# A nanobody against a Leptonema DUF6883 protein

The starting design is a nanobody whose CDR1 and CDR2 loops rest on a helix of the target, a DUF6883 domain-containing protein from Leptonema. Its CDR3 reaches across the neighbouring strands.

Target sequence: MNSPAKLPYGDRARIDDSKITDYLLSLSHPVGSGKARFFLALGYDTESLKASLLSLAIAGEVVHHEVSPYGEKYVVDGTIVSPRSKEAYIRTVWIIDRGEKWPRLVTAHPQEAK

Starting nanobody, numbered sequentially rather than by an antibody scheme: QVQLQESGGGLVQAGGSLRLSCAASGNTSGIYNMGWYRQAPGKEREFVASILVIGYTDYADSVKGRFTISRDNAKNTVYLQMNSLKPEDTAVYYCAVVKLNRPRGREPYYYWGQGTQVTVSS

Modelled complex:
Amino acid sequence: MNSPAKLPYGDRARIDDSKITDYLLSLSHPVGSGKARFFLALGYDTESLKASLLSLAIAGEVVHHEVSPYGEKYVVDGTIVSPRSKEAYIRTVWIIDRGEKWPRLVTAHPQEAK
Amino acid sequence: QVQLQESGGGLVQAGGSLRLSCAASGNTSGIYNMGWYRQAPGKEREFVASILVIGYTDYADSVKGRFTISRDNAKNTVYLQMNSLKPEDTAVYYCAVVKLNRPRGREPYYYWGQGTQVTVSS
């Protein structure tokens, strides 16, 4: 199945605040602390990281799409320009749950460019 | 592929105001942010303000509280309202757009306007 060019309903994408505060920017999170160090080094805080990820959901393109009984997973890779004007190539994973329309963020992390 | 047209520069006395505009045309799909940079003679170009496609704004410390960036999505136009202008704001102001690449090209595209002169006299 061909991937769509854009995240479906990317302009309506959602990010739970706890995904940012308790995971992606949490230095004490057992799995996410490396991601937190990465985003904090770029100068992100809660609001600016959420804004960059939501903007990537709109502006970026889908690189992988996976369908399951529980919903549809979309991977959106792209370069963001951080508050400190540093470029970073990141991978974001979004899901549209079965019966829902709006994508929600699953995770985000640095990705090496090929 | 994206063309930028700036306007609104000019000569103004210290304490005055100006509003800069930058209209983007051409292939505007994938715009991640729009913003303003400035360059004074003999100085390096410096960041002034930016606005993400979702509306989140960021400012250089030197202009916070005096400058306001905004955008009109229907017109693909970004604005910079500059109040309480100082002689040190004198520079050529450049509109900039960052557009994300297609999946195979991972580098963002940067597009720059031609610049508009702002001169603040004391």

All structures here, and all verdicts on whether binding rises, falls or holds, come from computation rather than measurement. Each round alters the working design, the best so far, and is compared with it.

## CDR1 and CDR2 around the helix

Q: Binder Asn33, in CDR1, has no steady contact with the target. What does N33R do?

A: The variant is predicted to bind worse. It has no reliable pose, so contacts cannot explain why.

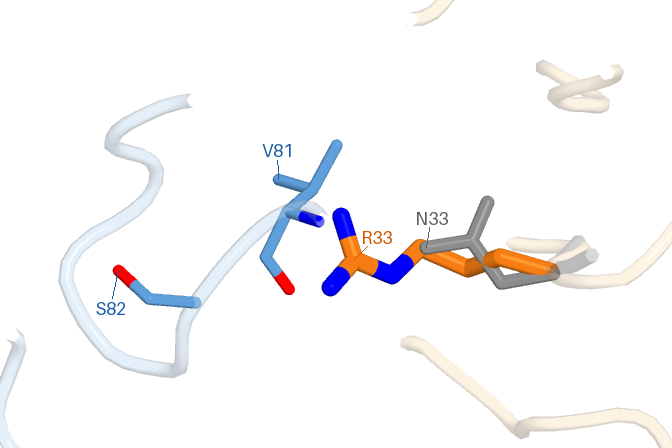
N33R overlaid on the earlier pose near target Val81 and Ser82, with the old side chain gray, the new one orange and target residues blue. Dashes in these pictures mark polar contacts in a single prediction; the description keeps to bonds found in a majority of the models.

Q: Binder Ile54, in CDR2, packs against Ala51, Leu54 and Ser55 of the target helix. How does its isomer fare in I54L?

A: It is expected to reduce affinity sharply, and the binding mode becomes uncertain. Leucine branches one carbon farther from the backbone, a shape that may fit this spot poorly.

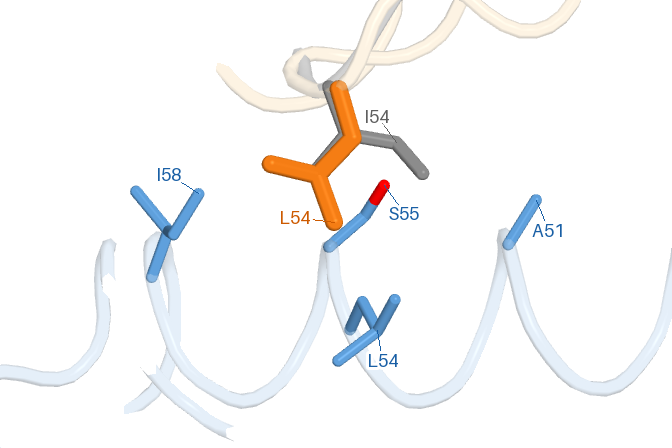
I54L overlaid on the earlier pose, with target Ala51, Leu54, Ser55 and Ile58.

Q: Binder Val53 lies on target Ser55 and Ile58, while Asn101 in CDR3 grazes target Glu61. What follows from V53W with N101H?

A: The pair is predicted to bind far more weakly, with no settled pose. Tryptophan may crowd the helix, but the histidine could also be responsible.

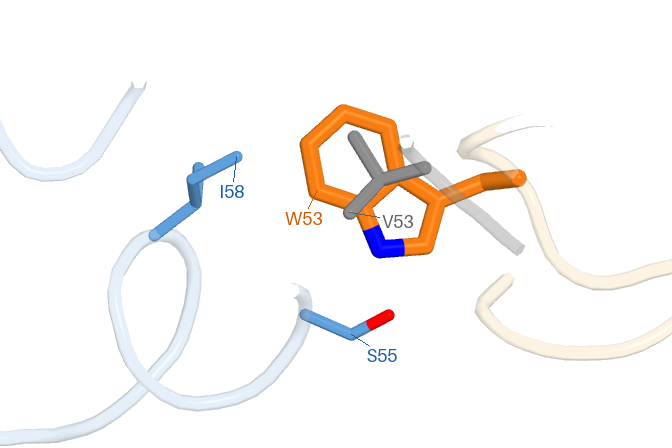
V53W beside target Ser55 and Ile58.

## CDR3 at Glu87 and Glu61

Q: Binder Tyr110 packs against and hydrogen-bonds to Glu87, on a target strand. What about Y110N?

A: This is expected to be a much weaker binder, and it cannot be placed confidently. Asparagine can donate hydrogen bonds but probably lacks the necessary reach and packing surface.

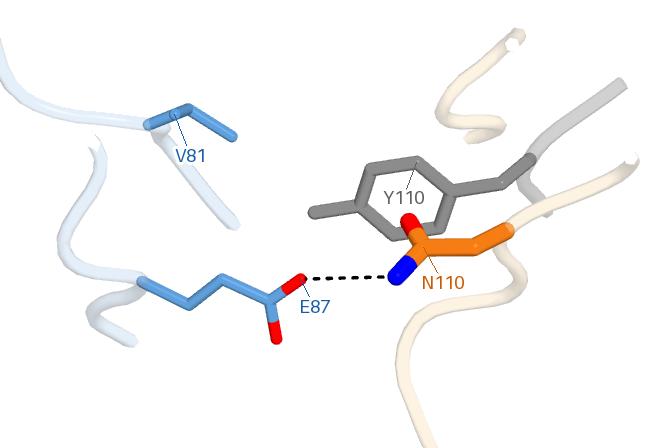
Y110N with target Val81 and Glu87.

Q: Binder Arg102 rests against Glu61 in a target loop. Where does R102N lead?

A: It is predicted to bind far worse, without a dependable pose. A long, positive side chain plausibly suits the glutamate better than a short, neutral one.

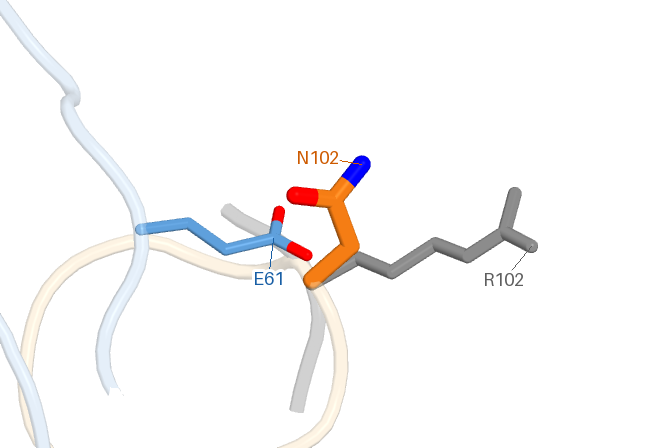
R102N overlaid on the earlier pose, near target Glu61.

## CDR2 along the helix

Q: Binder Tyr56 covers target Glu47, Ser48 and Ala51. What happens with Y56I?

A: A large drop in affinity is expected, and no clear pose emerges. Isoleucine probably cannot cover this stretch of helix as a flat ring does.

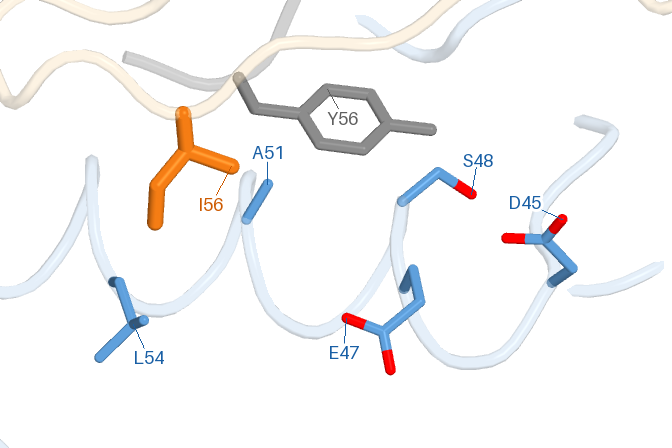
Y56I with target Asp45, Glu47, Ser48, Ala51 and Leu54.

Q: Binder Ile54 sits on target Ala51, Leu54 and Ser55. What does I54V do?

A: It is predicted to bind more tightly and becomes the working design. Val54 touches the same residues, so contacts alone do not explain the gain. Valine keeps isoleucine's branch next to the backbone and may fit more comfortably with one carbon fewer.

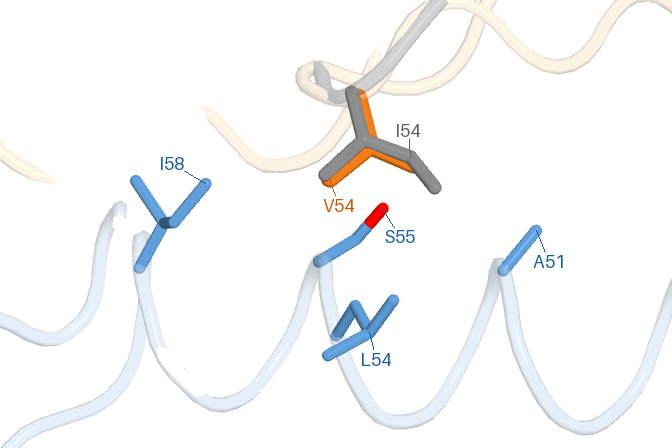
I54V against target Ala51, Leu54, Ser55 and Ile58.

Q: With Val54 in place, binder Tyr56 still lies over target Glu47, Ser48 and Ala51. How does Y56I fare now?

A: It is again predicted to bind much more weakly, with its placement unresolved. The ring appears to matter with either residue at binder position 54.

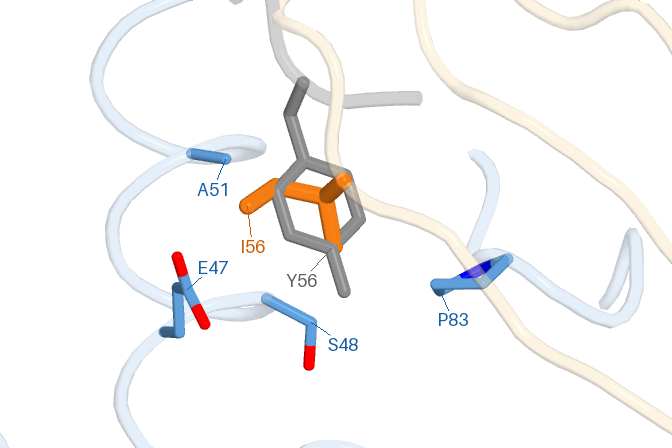
Y56I with target Glu47, Ser48, Ala51 and Pro83.

## The strands and the adjoining helix

Q: Binder Arg104 brushes target Tyr89. Binder Arg106 hydrogen-bonds through its backbone to target Thr79 and packs on Ala113. What comes of R104D with R106W?

A: Together they are expected to reduce affinity greatly, leaving no trustworthy pose. Losing positive charge or adding bulk could disturb CDR3, and the effects cannot be separated.

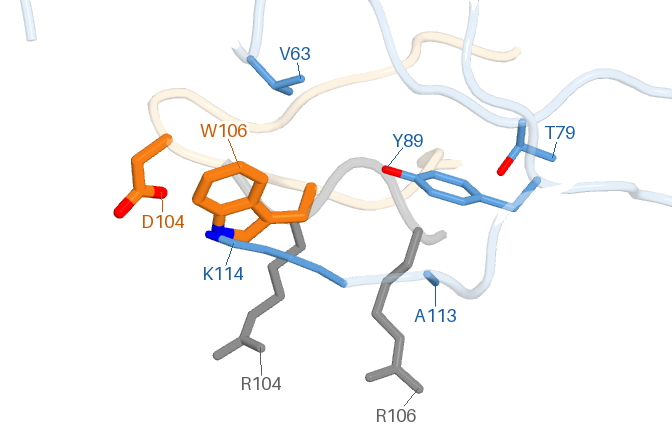
R104D and R106W overlaid on the earlier pose, with target Val63, Thr79, Tyr89, Ala113 and Lys114.

Q: Binder Leu52 contacts target Ala51, and binder Gly105 skims target Gly78, Thr79 and Tyr89. What about L52F with G105A?

A: The variant is predicted to bind far worse and finds no convincing pose. Both side chains grow, so either might cause crowding.

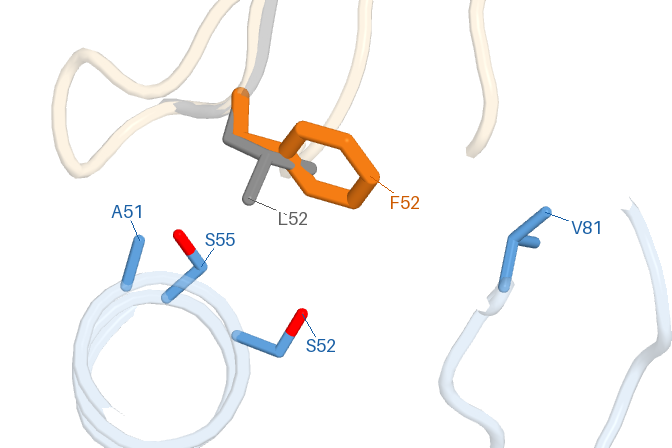
L52F overlaid on the earlier pose, with target Ala51, Ser52, Ser55 and Val81.

Q: Binder Val54 meets target Ala51, Leu54 and Ser55, while binder Pro108 lies on target Thr79 and Glu87. How do V54G and P108Y fare together?

A: A much weaker binder is expected, with no well-defined pose. Glycine gives up packing surface, and tyrosine removes proline's restraint on the loop. Either could account for the loss.

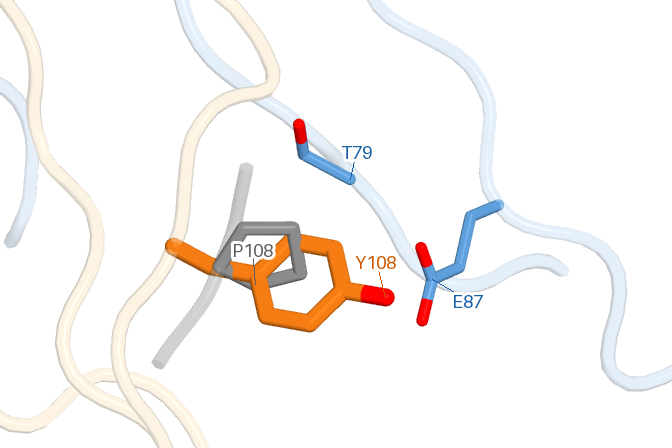
P108Y overlaid on the earlier pose, with target Thr79 and Glu87.

Q: Binder Gly105 only lightly meets target Gly78, Thr79 and Tyr89. What does G105D do?

A: It is predicted to bind far more weakly, and its position on the target is unclear. The loop may need glycine's small size or backbone freedom, which would also fit the round containing G105A.

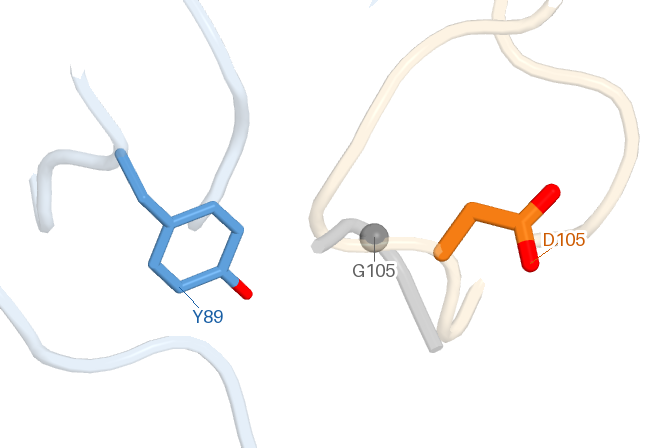
G105D overlaid on the earlier pose, near target Tyr89.

Q: Binder Tyr56 covers target Glu47, Ser48 and Ala51. In the working design, binder Arg102 packs on target Glu61, makes a salt bridge and a backbone hydrogen bond with it, and hydrogen-bonds to the backbone of target Val62. What follows from Y56W with R102N?

A: The pair is expected to reduce affinity severely, and no reliable pose remains. R102N was already unfavourable alone, so this says little about tryptophan.

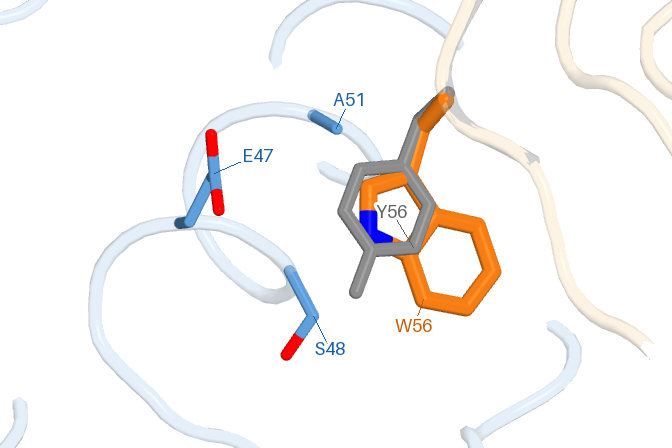
Y56W overlaid on the earlier pose, with target Glu47, Ser48 and Ala51.

## The helix face and its edges

Q: Binder Val53 packs against target Ser55 and Ile58. What happens with V53M?

A: It is predicted to bind much worse, with no firm placement. Methionine is hydrophobic but long and flexible, so this spot may favour a compact, branched shape.

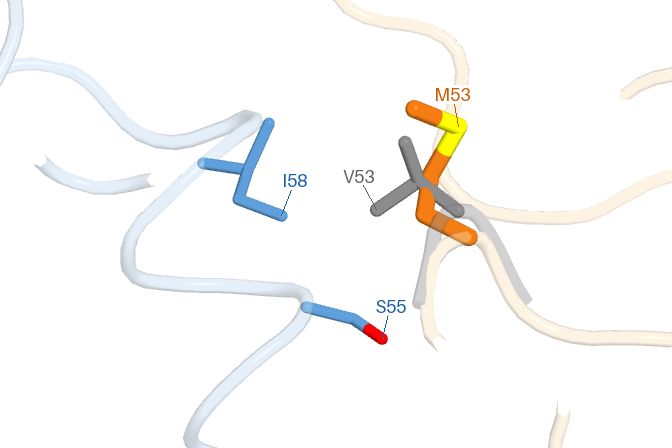
V53M beside target Ser55 and Ile58.

Q: Binder Gly30 grazes target Lys6 and Ala59, and binder Val53 rests on target Ser55 and Ile58. What about G30N with V53I?

A: Predicted affinity is about the same, so neither substitution is kept. Asn30 hydrogen-bonds to target Lys6 and Ile53 retains valine's contacts, while binder Tyr32 loses its packing on target Ala59. These changes may offset one another.

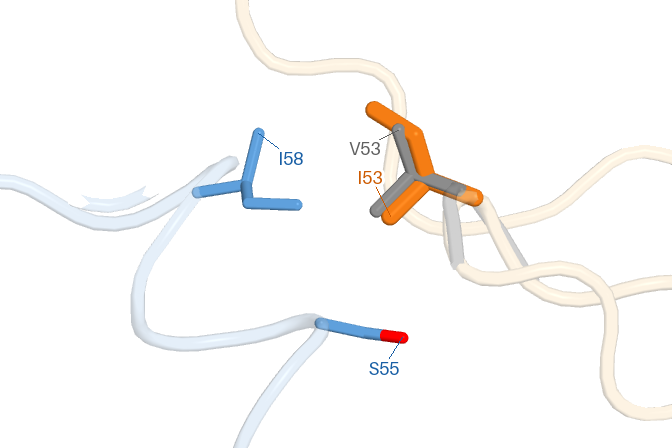
V53I beside target Ser55 and Ile58.

Q: Binder Val54 packs on target Ala51, Leu54 and Ser55, and binder Pro108 on target Thr79 and Glu87. Where do V54T and P108L lead?

A: They are expected to give a far weaker binder, whose pose is uncertain. Threonine brings a hydroxyl to a largely nonpolar patch, but losing the proline could matter as much.

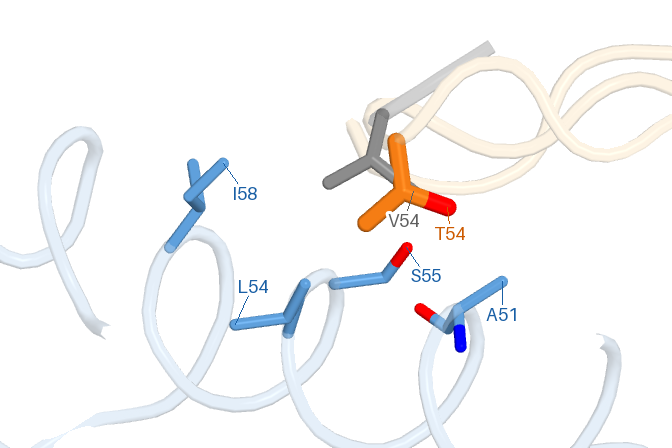
V54T overlaid on the earlier pose, with target Ala51, Leu54, Ser55 and Ile58.

Q: Binder Tyr32 spans target Ser55 and Ala59 on the helix and Ile80 on a strand. What does Y32S do?

A: It is predicted to bind more weakly. Ser32 only grazes target Ser55 and Ala59 and does not reach Ile80, suggesting that the ring usefully fills the space between helix and strand.

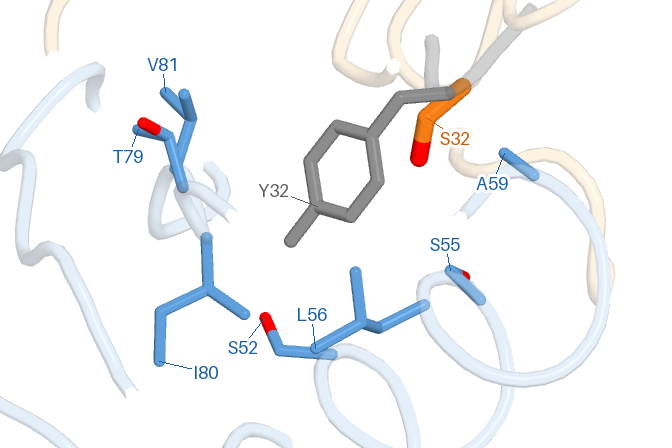
Y32S with target Ser52, Ser55, Leu56, Ala59, Thr79, Ile80 and Val81.

Q: Binder Gly30 brushes target Lys6 and Ala59. Binder Arg106 has a backbone hydrogen bond to target Thr79 and contacts Ala113. How do G30A and R106W fare?

A: They are predicted to bind far worse, without a credible pose. R106W now appears in two unfavourable pairs, which makes it suspect, though it is never tested alone.

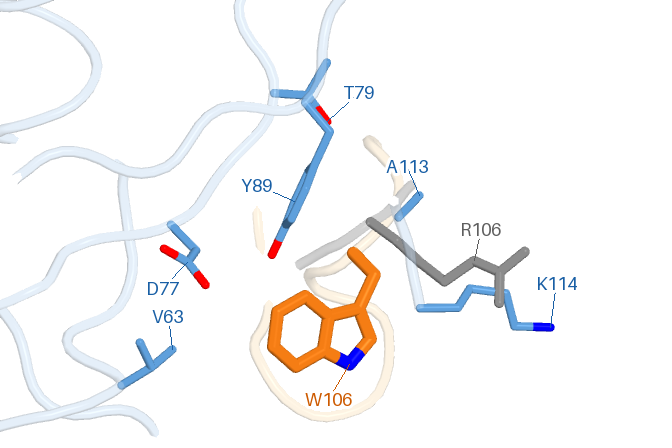
R106W with target Val63, Asp77, Thr79, Tyr89, Ala113 and Lys114.

Q: Binder Asn33 has no steady target contact, and binder Asp58 in CDR2 barely reaches Pro83 in a target loop. What comes of N33R with D58N?

A: The pair is expected to enhance affinity, and both substitutions enter the working design. Arg33 packs on target Val81, while Asn58 packs on target Pro83 and hydrogen-bonds to its backbone. Unlike aspartate, asparagine can donate a hydrogen bond to a carbonyl, which may help. N33R alone was unfavourable in the starting design, so its effect may depend on Asn58 or Val54. Neither new substitution can take sole credit.

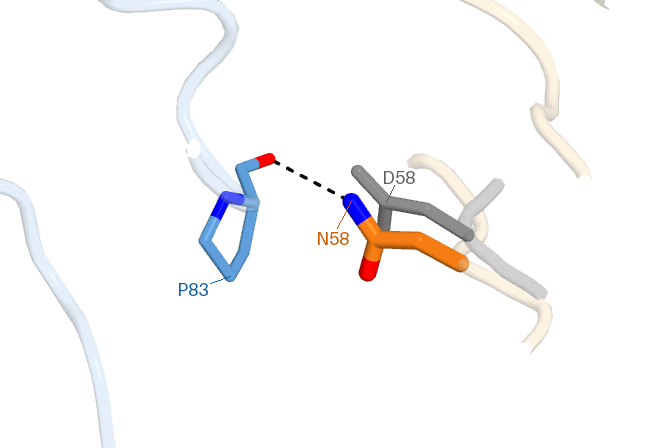
D58N beside target Pro83.

## The whole interface

The best design carries N33R, I54V and D58N. It is predicted to bind far more tightly than the start, with a moderately confident interface.

Final sequence: QVQLQESGGGLVQAGGSLRLSCAASGNTSGIYRMGWYRQAPGKEREFVASILVVGYTNYADSVKGRFTISRDNAKNTVYLQMNSLKPEDTAVYYCAVVKLNRPRGREPYYYWGQGTQVTVSS

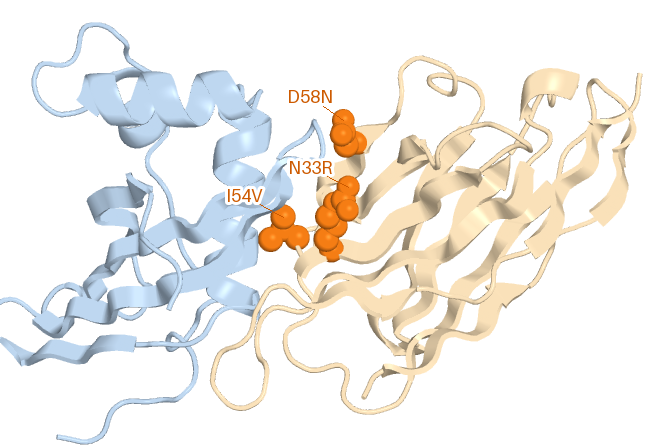
The final complex, with the target pale blue, the binder pale orange and side chains that differ from the start as orange spheres.

On the target helix, the predictions favour compact hydrophobic side chains that branch next to the backbone: valine at binder position 54, and valine or perhaps isoleucine at 53. Binder Leu52 and Tyr56 extend this cover, while Tyr32 bridges to target Ile80 and Val81. Beside them, binder Arg33 and Asn58 are favoured as a pair, meeting target Val81 and Pro83.

In CDR3, the predictions favour Tyr110 against target Glu87, glycine at 105 and arginine at 102. The final model, however, has binder Asn101 on target Glu61 and binder Glu107 hydrogen-bonded to the backbone of target Thr79, so the loop's exact contacts are uncertain. Binder Leu100 and Pro108 also pack on target Thr79, and keeping Pro108 and Arg106 is prudent, although they were changed only in pairs.

The predictions argue against small or aliphatic replacements for the interface tyrosines, leucine at binder position 54, methionine at 53, aspartate at 105 and asparagine at 102.